# Tuning a nanobody against Psb28

The target is the photosystem II reaction center protein Psb28 from Cyanidioschyzon merolae: MASIQFIQGVDEDIIPTVRLTRSRDGQTGTAVFRFVQPKLLQQQGEITGMYMIDEEGEIVTREVQAKFVNGQPQIIEALYVMKNAQAWERFMRFMNRYAEAKGLSFQRS

The starting binder is a nanobody: EVQLVESGGGLVQPGGSLRLSCAASGFTFSEYWMSWVRQAPGKGLEWVAVISNSGKLIDYVDSVKGRFTISRDNAKKSLYLQMNSLRAEDTAVYYCARVFPAFGGSPLAFDVRGQGTLVTVSS

Structure prediction before any mutation:
């Protein structure tokens, strides 16, 4: 089952917002994950990465940072950079699996 | 090369039915959520229906609920839209699309590749 973890073996249950972008030349893309008040902020420990895990294995980004609201860490933001079409397709397979595993439907206008 | 080829459109009277098909190739069809989107004359693209990779999750725009049914056959790499009780406002070019998930804050990301298939609902 597709999942996201910040600590190995511990699924993050908060559903992030995810913004996708592509470069102007179409050679790269980015995904920005934003977790509002994730359960990990209730625990003592350092975040060293975000792990996107499914049946094909792991996708890992180390570009993870806390964002502060009124001096308190309230948001975890993770950046994943896709360097080529193969990375894009692999990430899209993960995201389609994750969306189904979490029972998500896409937002309508 | 990713290809999506739509068929089954035509001219139909109000209250009639049509079944649209989409043939997919060049990617692992069973691993993508798929969607039908449409473009009415002089209008932008409108999302119509979406179906998850396994077919377990399905959703529709409110204006077609109860009248349209999306389905897929992963073995045949095909997507379908059964359209019943058609109305004049359903007149559009219909496109098959892969879905690129983007949650919250972002517009839905649809990968539209084909020429589409024209549905005209007229007396």
């Amino acid at each position: 089952m597709a999942s996201i973890q910040f600590i190995q073996g511990v699924d993050e249950d908060i559903i992030p917002t995810v913004r996708l972008t592509r470069s102007r030349d179409g050679q790269t893309g980015t995904a920005v994950f934003r977790f509002v008040q994730p359960k990990l902020l209730q625990q003592q420990g350092e975040i060293t990465g975000m792990y996107m895990i499914d049946e094909e294995g792991e996708i890992v980004t180390r570009e993870v940072q806390a964002k502060f609201v009124n001096g308190q860490p309230q948001i975890i933001e993770a950046l994943y950079v896709m360097k080529n079409a193969q990375a894009w397709e692999r990430f899209m397979r993960f995201m389609n699996r994750y969306a189904e595993a979490k029972g998500l439907s896409f937002q309508r206008s | 090369e990713v290809q999506l080829v739509e068929s089954g459109g035509g001219l139909v009277q109000p209250g009639g039915s049509l079944r649209l098909s989409c043939a997919a190739s060049g990617f692992t069809f069973s691993e993508y959520w798929m969607s039908w989107v449409r473009q009415a004359p002089g209008k932008g693209l409108e999302w119509v229906a979406v179906i998850s990779n396994s077919g377990k999750l399905i959703d529709y725009v409110d204006s077609v609920k109860g009248r349209f049914t999306i389905s897929r056959d992963n073995a045949k790499k095909s997507l379908y839209l059964q359209m019943n009780s058609l109305r004049a406002e359903d007149t559009a070019v219909y496109y098959c699309a892969r879905v690129f998930p983007a949650f919250g804050g972002s517009p839905l990301a649809f990968d539209v590749r084909g020429q589409g298939t024209l549905v005209t609902v007229s007396s």

The site centers on a target helix running from Trp88 to Glu100, flanked by a strand carrying Val18 and Leu20 and a loop carrying Phe106. The nanobody's binding loops divide this surface: CDR1 lies along the helix, CDR2 gathers around target Glu100, and CDR3 covers hydrophobic residues of the helix, strand and loop. Numbering is sequential along each chain and follows no antibody scheme.

Every structure and outcome here is a computed prediction, and none comes from an experiment. Each variant is made from, and compared with, the best design so far, called the parent.

## Glu31 to Asp, Pro101 to Ile and Ala102 to Pro

Binder Glu31 rests against target Arg93 and forms a salt bridge with Arg97, while binder Pro101 and Ala102 only graze the surface. What happens when they become Asp, Ile and Pro, respectively?

The variant outperforms the starting design in silico and becomes the parent. Asp31 keeps the old contacts, though it sits near the like charge of target Glu56. Ile101 reaches target Leu20 and Met95, Pro102 meets target Asn96 and Ala99, and the neighboring CDR3 backbone gains hydrogen bonds to that asparagine. A closer CDR3 fit is a plausible cause, but this variant cannot separate the mutations.

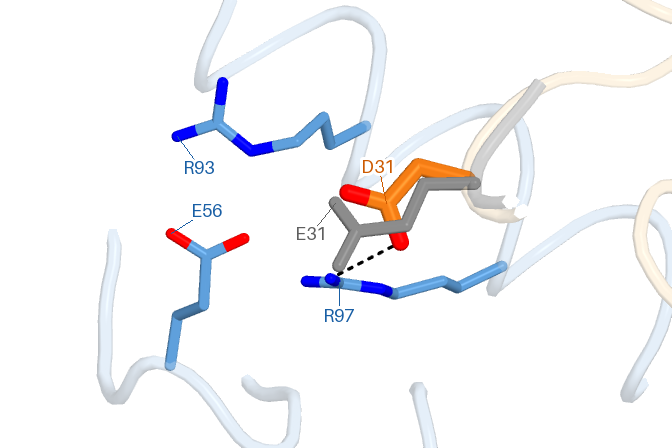
Glu31 to Asp, with the old side chain in gray, the new one in orange, and target Glu56, Arg93 and Arg97 in blue. These views use one predicted model apiece and draw its polar contacts as dashes; some don't hold up in repeat predictions, and the text doesn't count them.

## Phe100 to Asn

The ring of binder Phe100 lies against target Trp88 and Met92, and its backbone hydrogen-bonds to target Asn96. How does a small, polar asparagine fare here?

It performs about as well in silico, and the parent stays. Asn100 loses target Trp88 but retains the methionine contact and the backbone bond, which suggests that the ring is dispensable.

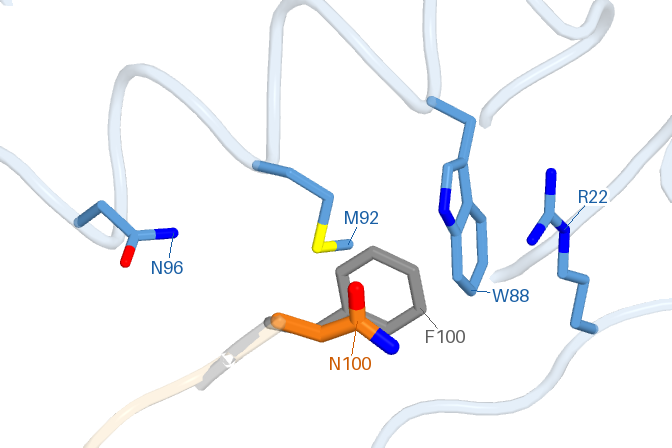
Phe100 to Asn, with target Arg22, Trp88, Met92 and Asn96.

## Trp33 to Phe

Binder Trp33 touches target Asn96, Ala99, Glu100 and Ser105, and also hydrogen-bonds with that asparagine. Does the smaller ring of phenylalanine make a difference?

Predicted binding is about the same, so the mutation is not kept. Phe33 gives up target Ser105 and the bond to the backbone of target Asn96, yet covers the same helix residues. A single ring seems sufficient for that packing.

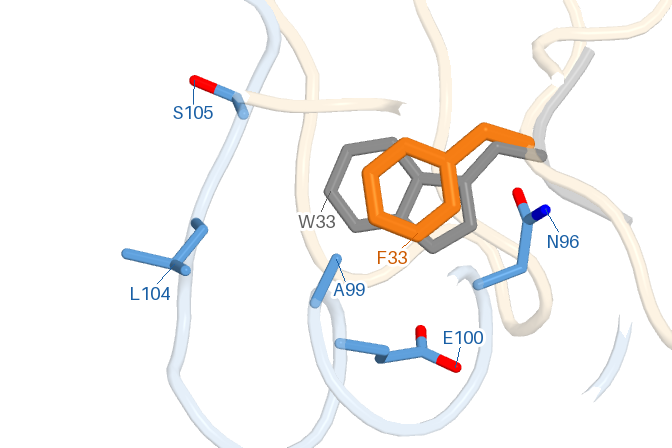
Trp33 to Phe, with target Asn96, Ala99, Glu100, Leu104 and Ser105.

## Tyr32 to Lys, Leu57 to Thr and Asp59 to His

Binder Tyr32 hydrogen-bonds to target Glu89 and leans on Met92 and Arg93. Binder Leu57 touches target Glu100 and Gly103, and binder Asp59 bonds to target Ser105. What follows from changing them to Lys, Thr and His?

This variant is expected to be a far weaker binder and is dropped. It cannot be placed reliably on the target, so its contacts are unknown. Lost packing, or a lysine near positive target Arg93, might contribute, but no single mutation can be blamed.

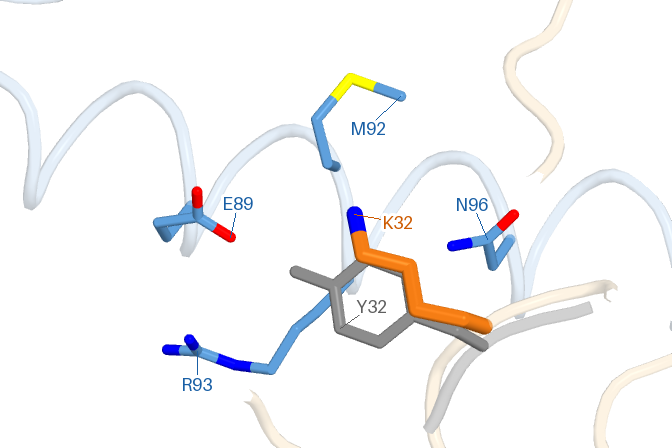
Tyr32 to Lys, with target Glu89, Met92, Arg93 and Asn96.

## Asn53 to Leu

In CDR2, binder Asn53 hydrogen-bonds to target Glu100. What does leucine, similar in size but nonpolar, do in its place?

The variant outperforms the parent in silico, and Leu53 is carried forward. It lies against target Asn96, Arg97 and Glu100, with its backbone bonding to the glutamate. The gain may owe as much to removing asparagine, whose amide is costly to strip of water, as to the new packing.

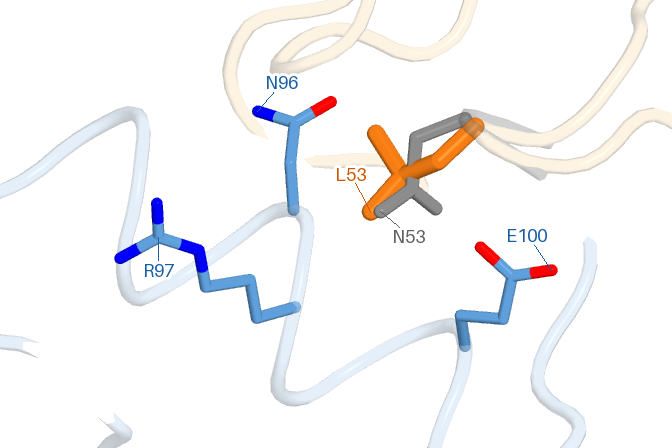
Asn53 to Leu, with target Asn96, Arg97 and Glu100.

## Leu53 to Tyr

Binder Leu53 now sits on target Asn96, Arg97 and Glu100. How does that surface receive a tyrosine?

The two designs are about level in silico, and leucine remains. Tyr53 covers the same residues and hydrogen-bonds to target Glu100. Elsewhere, new packing appears while the salt bridges to target Arg97 and Glu89 disappear, so gains and losses may cancel.

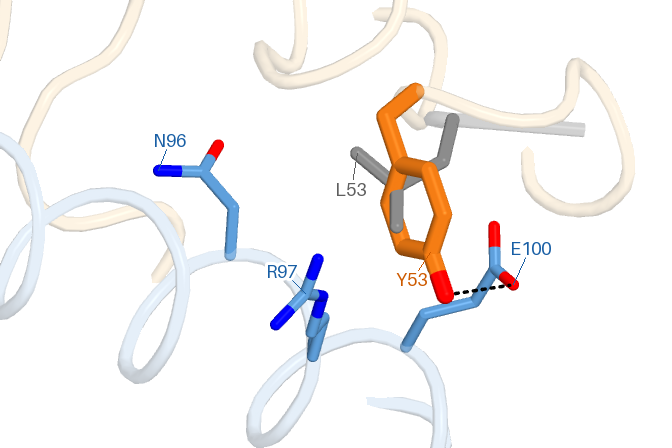
Leu53 to Tyr, with target Asn96, Arg97 and Glu100.

## Asp31 to Thr

Binder Asp31 touches target Arg93 and pairs with the charge of target Arg97. Does a neutral threonine change the prediction?

Hardly: the variant is expected to bind about as well, and the parent keeps Asp31. Thr31 still touches target Arg93 but makes no salt bridge. That charge pair probably adds little, as is common where water competes for both partners.

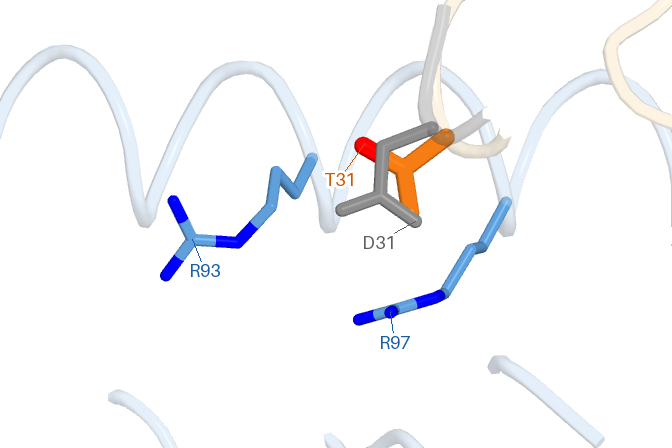
Asp31 to Thr, with target Arg93 and Arg97.

## Phe100 to Leu, Pro102 to Val and Leu108 to Asp

In CDR3, Phe100 covers target Trp88 and Met92, Pro102 meets target Asn96 and Ala99, and Leu108 rests on target Leu20 and Thr21. How does the loop respond to Leu, Val and Asp at these positions?

The variant underperforms by a wide margin in silico and is set aside. No dependable arrangement of the complex emerges. Placing a charge beside hydrophobic target Leu20 and releasing the proline's constraint could both hurt, though their effects cannot be told apart here.

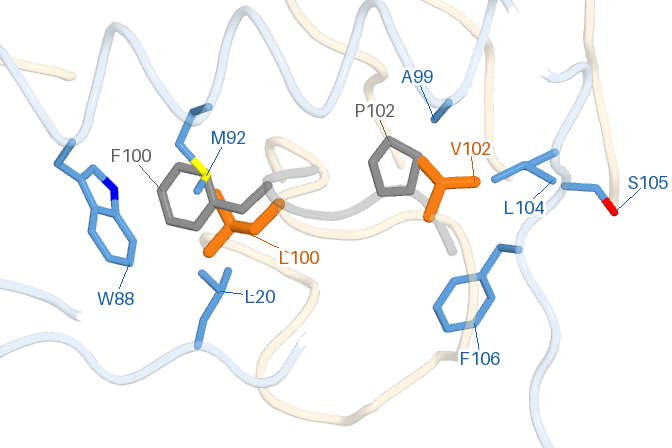
Pro102 to Val and Phe100 to Leu, with target residues including Leu20, Trp88, Met92, Ala99 and Phe106.

## Ala109 to Leu

Binder Ala109 sets its methyl group against target Phe106. What comes of enlarging it to leucine?

A weaker binder is expected, so alanine stays. Leu109 contacts target Trp88 instead, and binder Tyr32, Trp33 and Leu57 each lose some packing, although other contacts form. The extra bulk may nudge the nanobody out of its preferred seating.

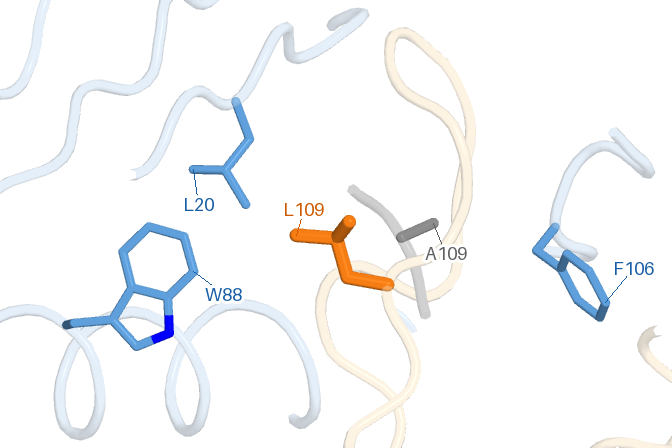
Ala109 to Leu, with target Leu20, Trp88 and Phe106.

## Trp33 to Tyr

In the current parent, binder Trp33 spans target Asn96, Ala99, Glu100, Leu104 and Ser105. What does tyrosine make of this spot, where the helix gives way to the loop?

It outperforms the parent by a large margin in silico, and Tyr33 is carried forward. The ring stays on the helix, and the residue now hydrogen-bonds to the backbone of target Ala99, Glu100 and Leu104. Since phenylalanine made little difference earlier, the hydroxyl is the likely cause. Helix ends expose backbone groups that lack partners, and a well-placed hydroxyl can satisfy them.

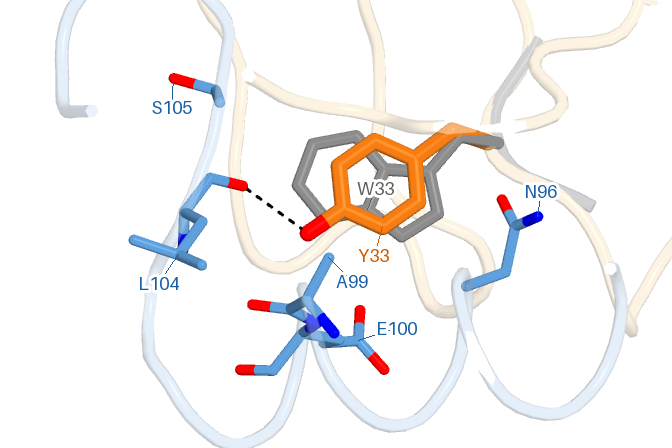
Trp33 to Tyr, with target Asn96, Ala99, Glu100, Leu104 and Ser105.

## Leu53 to Trp

Binder Leu53 still lies across target Asn96, Arg97 and Glu100. What if tryptophan takes over?

The result is expected to be a much weaker binder, and the parent stands. With no trustworthy placement on the target, there are no contacts to explain it. Tyrosine was tolerated in an earlier parent, so the wider double ring may exceed the available room.

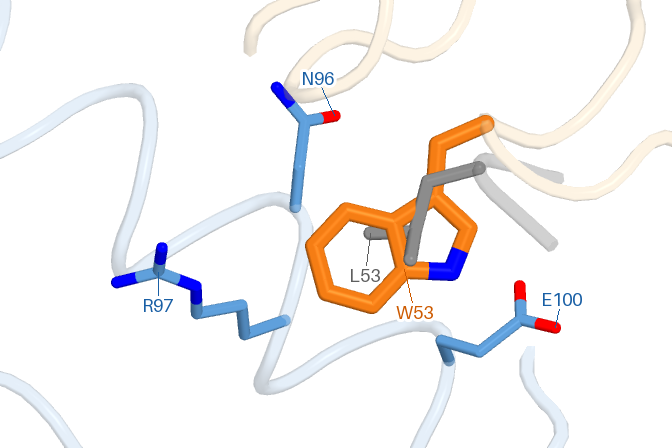
Leu53 to Trp, with target Asn96, Arg97 and Glu100.

## Arg98 to His

At the base of CDR3, binder Arg98 forms a salt bridge with target Glu89. How does histidine compare?

The variant underperforms in silico and is not kept. His98 makes no lasting contact with the target, probably because it is too short, and too seldom charged, to pair with the glutamate.

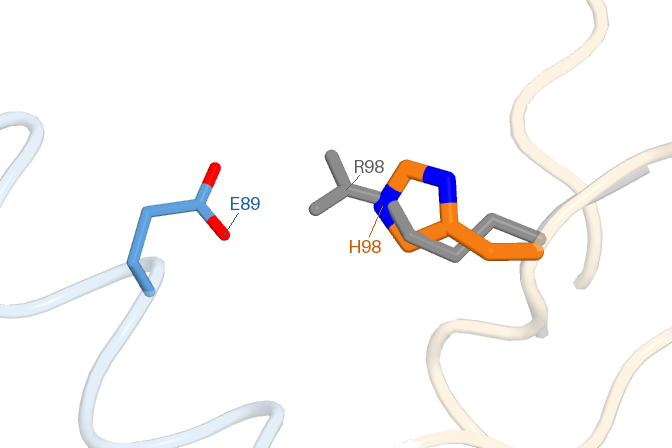
Arg98 to His, with target Glu89.

## Arg98 to Gly

What happens when binder Arg98, the partner of target Glu89, becomes glycine and has no side chain at all?

This variant underperforms severely in silico, so arginine stays. Gly98 has no stable target contact, and binder Tyr32 loses a hydrogen bond to target Glu89 and its packing against target Met92. Histidine also lacks the salt bridge but costs less, so glycine may additionally loosen the base of CDR3.

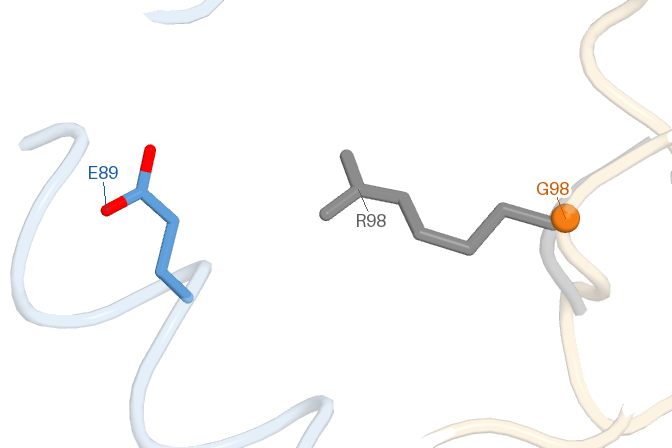
Arg98 to Gly, with target Glu89.

## Pro102 to Ala

Binder Pro102 presses against target Asn96 and Ala99. What is the effect of restoring the original alanine alone?

The variant is expected to be a slightly weaker binder, and proline is retained. Ala102 only brushes the target, while its CDR3 neighbors lose a backbone bond to target Asn96 and some packing with target Met95 and Val18. Proline appears to help modestly, perhaps by holding the loop in shape.

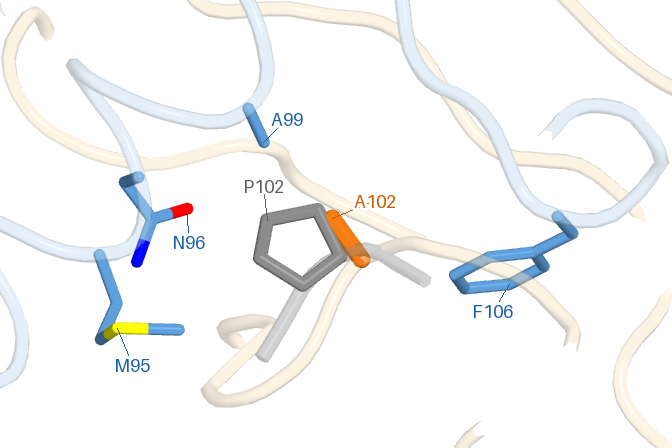
Pro102 to Ala, with target Met95, Asn96, Ala99 and Phe106.

## Leu53 to Gly

The side chain of binder Leu53 covers target Asn96, Arg97 and Glu100. Where does a mutation to glycine leave the design?

It ends up roughly even with the parent in silico, and Leu53 stays. Gly53 loses the packing but makes a backbone hydrogen bond to target Glu100. Leucine's packing therefore looks optional, in keeping with the idea that its earlier gain came partly from removing asparagine.

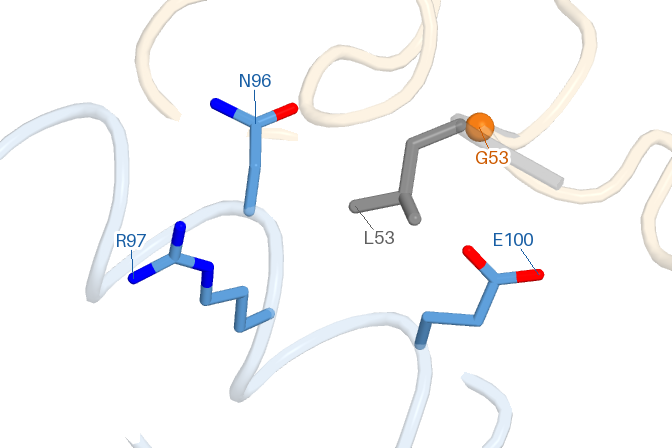
Leu53 to Gly, with target Asn96, Arg97 and Glu100.

## Val99 to Leu

Binder Val99 engages target Asn96 through a backbone hydrogen bond. Does the longer side chain of leucine matter?

Expected binding barely moves, and the parent is unchanged. Leu99 keeps the bond and reaches target Phe106, but binder Val50 loses its contact with that ring. One hydrophobic contact seems to replace another.

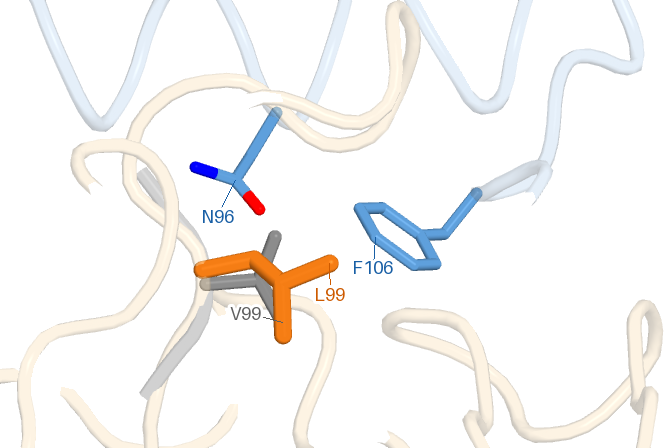
Val99 to Leu, with target Asn96 and Phe106.

## Ile101 to Pro

Binder Ile101 touches both Leu20 on the target's strand and Met95 on its helix. How does the design fare with the original proline back?

It underperforms the parent in silico, so isoleucine remains. Pro101 meets target Met92, Met95 and Asn96 but misses the strand. The nanobody shifts, and its Tyr32 and Tyr33 lose some helix packing. Isoleucine's reach probably helps set the binder's position.

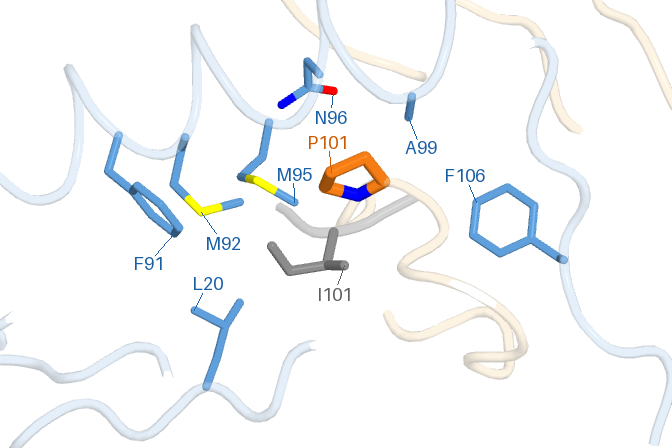
Ile101 to Pro, with target residues including Leu20, Met92, Met95 and Asn96.

## Ser54 to Asn

Binder Ser54 hydrogen-bonds to target Glu100 through both backbone and side chain. What changes with asparagine?

The variant is expected to be neither stronger nor weaker to any clear degree, and serine stays. Asn54 makes the same kinds of bonds, although binder Ser52 loses its own to the glutamate. Either small polar residue apparently serves.

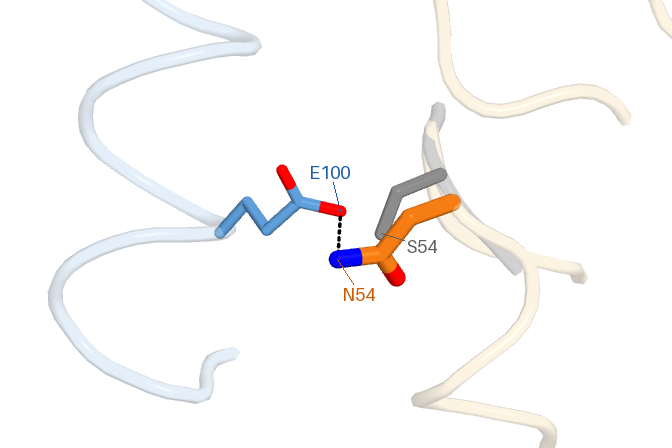
Ser54 to Asn, with target Glu100.

## Phe100 to Tyr

Binder Phe100 lies on target Trp88 and Met92, with its backbone bonded to target Asn96. What does adding a hydroxyl do here?

In silico the variant about matches the parent, which is retained. Tyr100 preserves those contacts and adds a hydrogen bond to target Arg22, while some binder contacts with target Ser105 and Gln107 are lost. The new bond may be worth little more than the bonds to water it replaces.

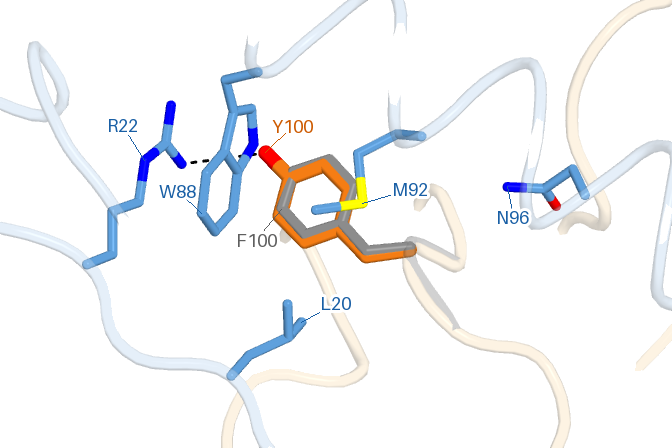
Phe100 to Tyr, with target Leu20, Arg22, Trp88, Met92 and Asn96.

## The resulting nanobody

The best design overall is: EVQLVESGGGLVQPGGSLRLSCAASGFTFSDYYMSWVRQAPGKGLEWVAVISLSGKLIDYVDSVKGRFTISRDNAKKSLYLQMNSLRAEDTAVYYCARVFIPFGGSPLAFDVRGQGTLVTVSS

It carries Glu31 to Asp, Trp33 to Tyr, Asn53 to Leu, Pro101 to Ile and Ala102 to Pro. It is expected to be a far stronger binder than the starting nanobody, and its interface is predicted with confidence.

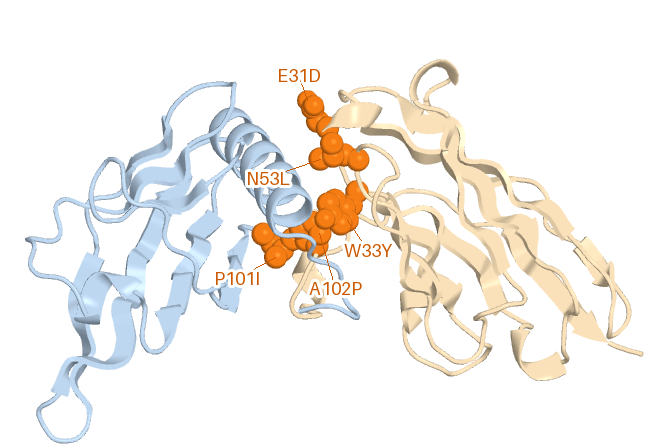
The whole final complex, with the target in pale blue, the binder in pale orange and the side chains that differ from the start as orange spheres.

## What Psb28 wants from a binder

The predictions most clearly favor tyrosine at binder position 33, where a ring can lie on the helix and a hydroxyl can reach the target backbone at its end. In CDR3 they favor isoleucine at 101, spanning target Leu20 and Met95, and more mildly proline at 102. Binder Phe103 and Leu108 extend this hydrophobic coverage, though neither is varied alone.

Arginine is preferred at binder position 98, where it joins binder Tyr32 in holding target Glu89. It may also support the loop, since the Tyr53 variant loses that salt bridge at no net cost. Around target Glu100, the modelled interface uses small hydrogen-bond donors, with serine at binder position 52 and serine or asparagine at 54.

Binder positions 31, 99 and 100 tolerate the single mutations tried, and extra contacts there bring no clear predicted gain. At binder position 53, leucine, tyrosine and glycine fare similarly, while asparagine is less favored and tryptophan much less. The predictions also argue against histidine or glycine at 98, proline at 101 and leucine at 109. Changing binder positions 32, 57 and 59 together to Lys, Thr and His, or 100, 102 and 108 to Leu, Val and Asp, is strongly disfavored, although the responsible mutations remain unidentified.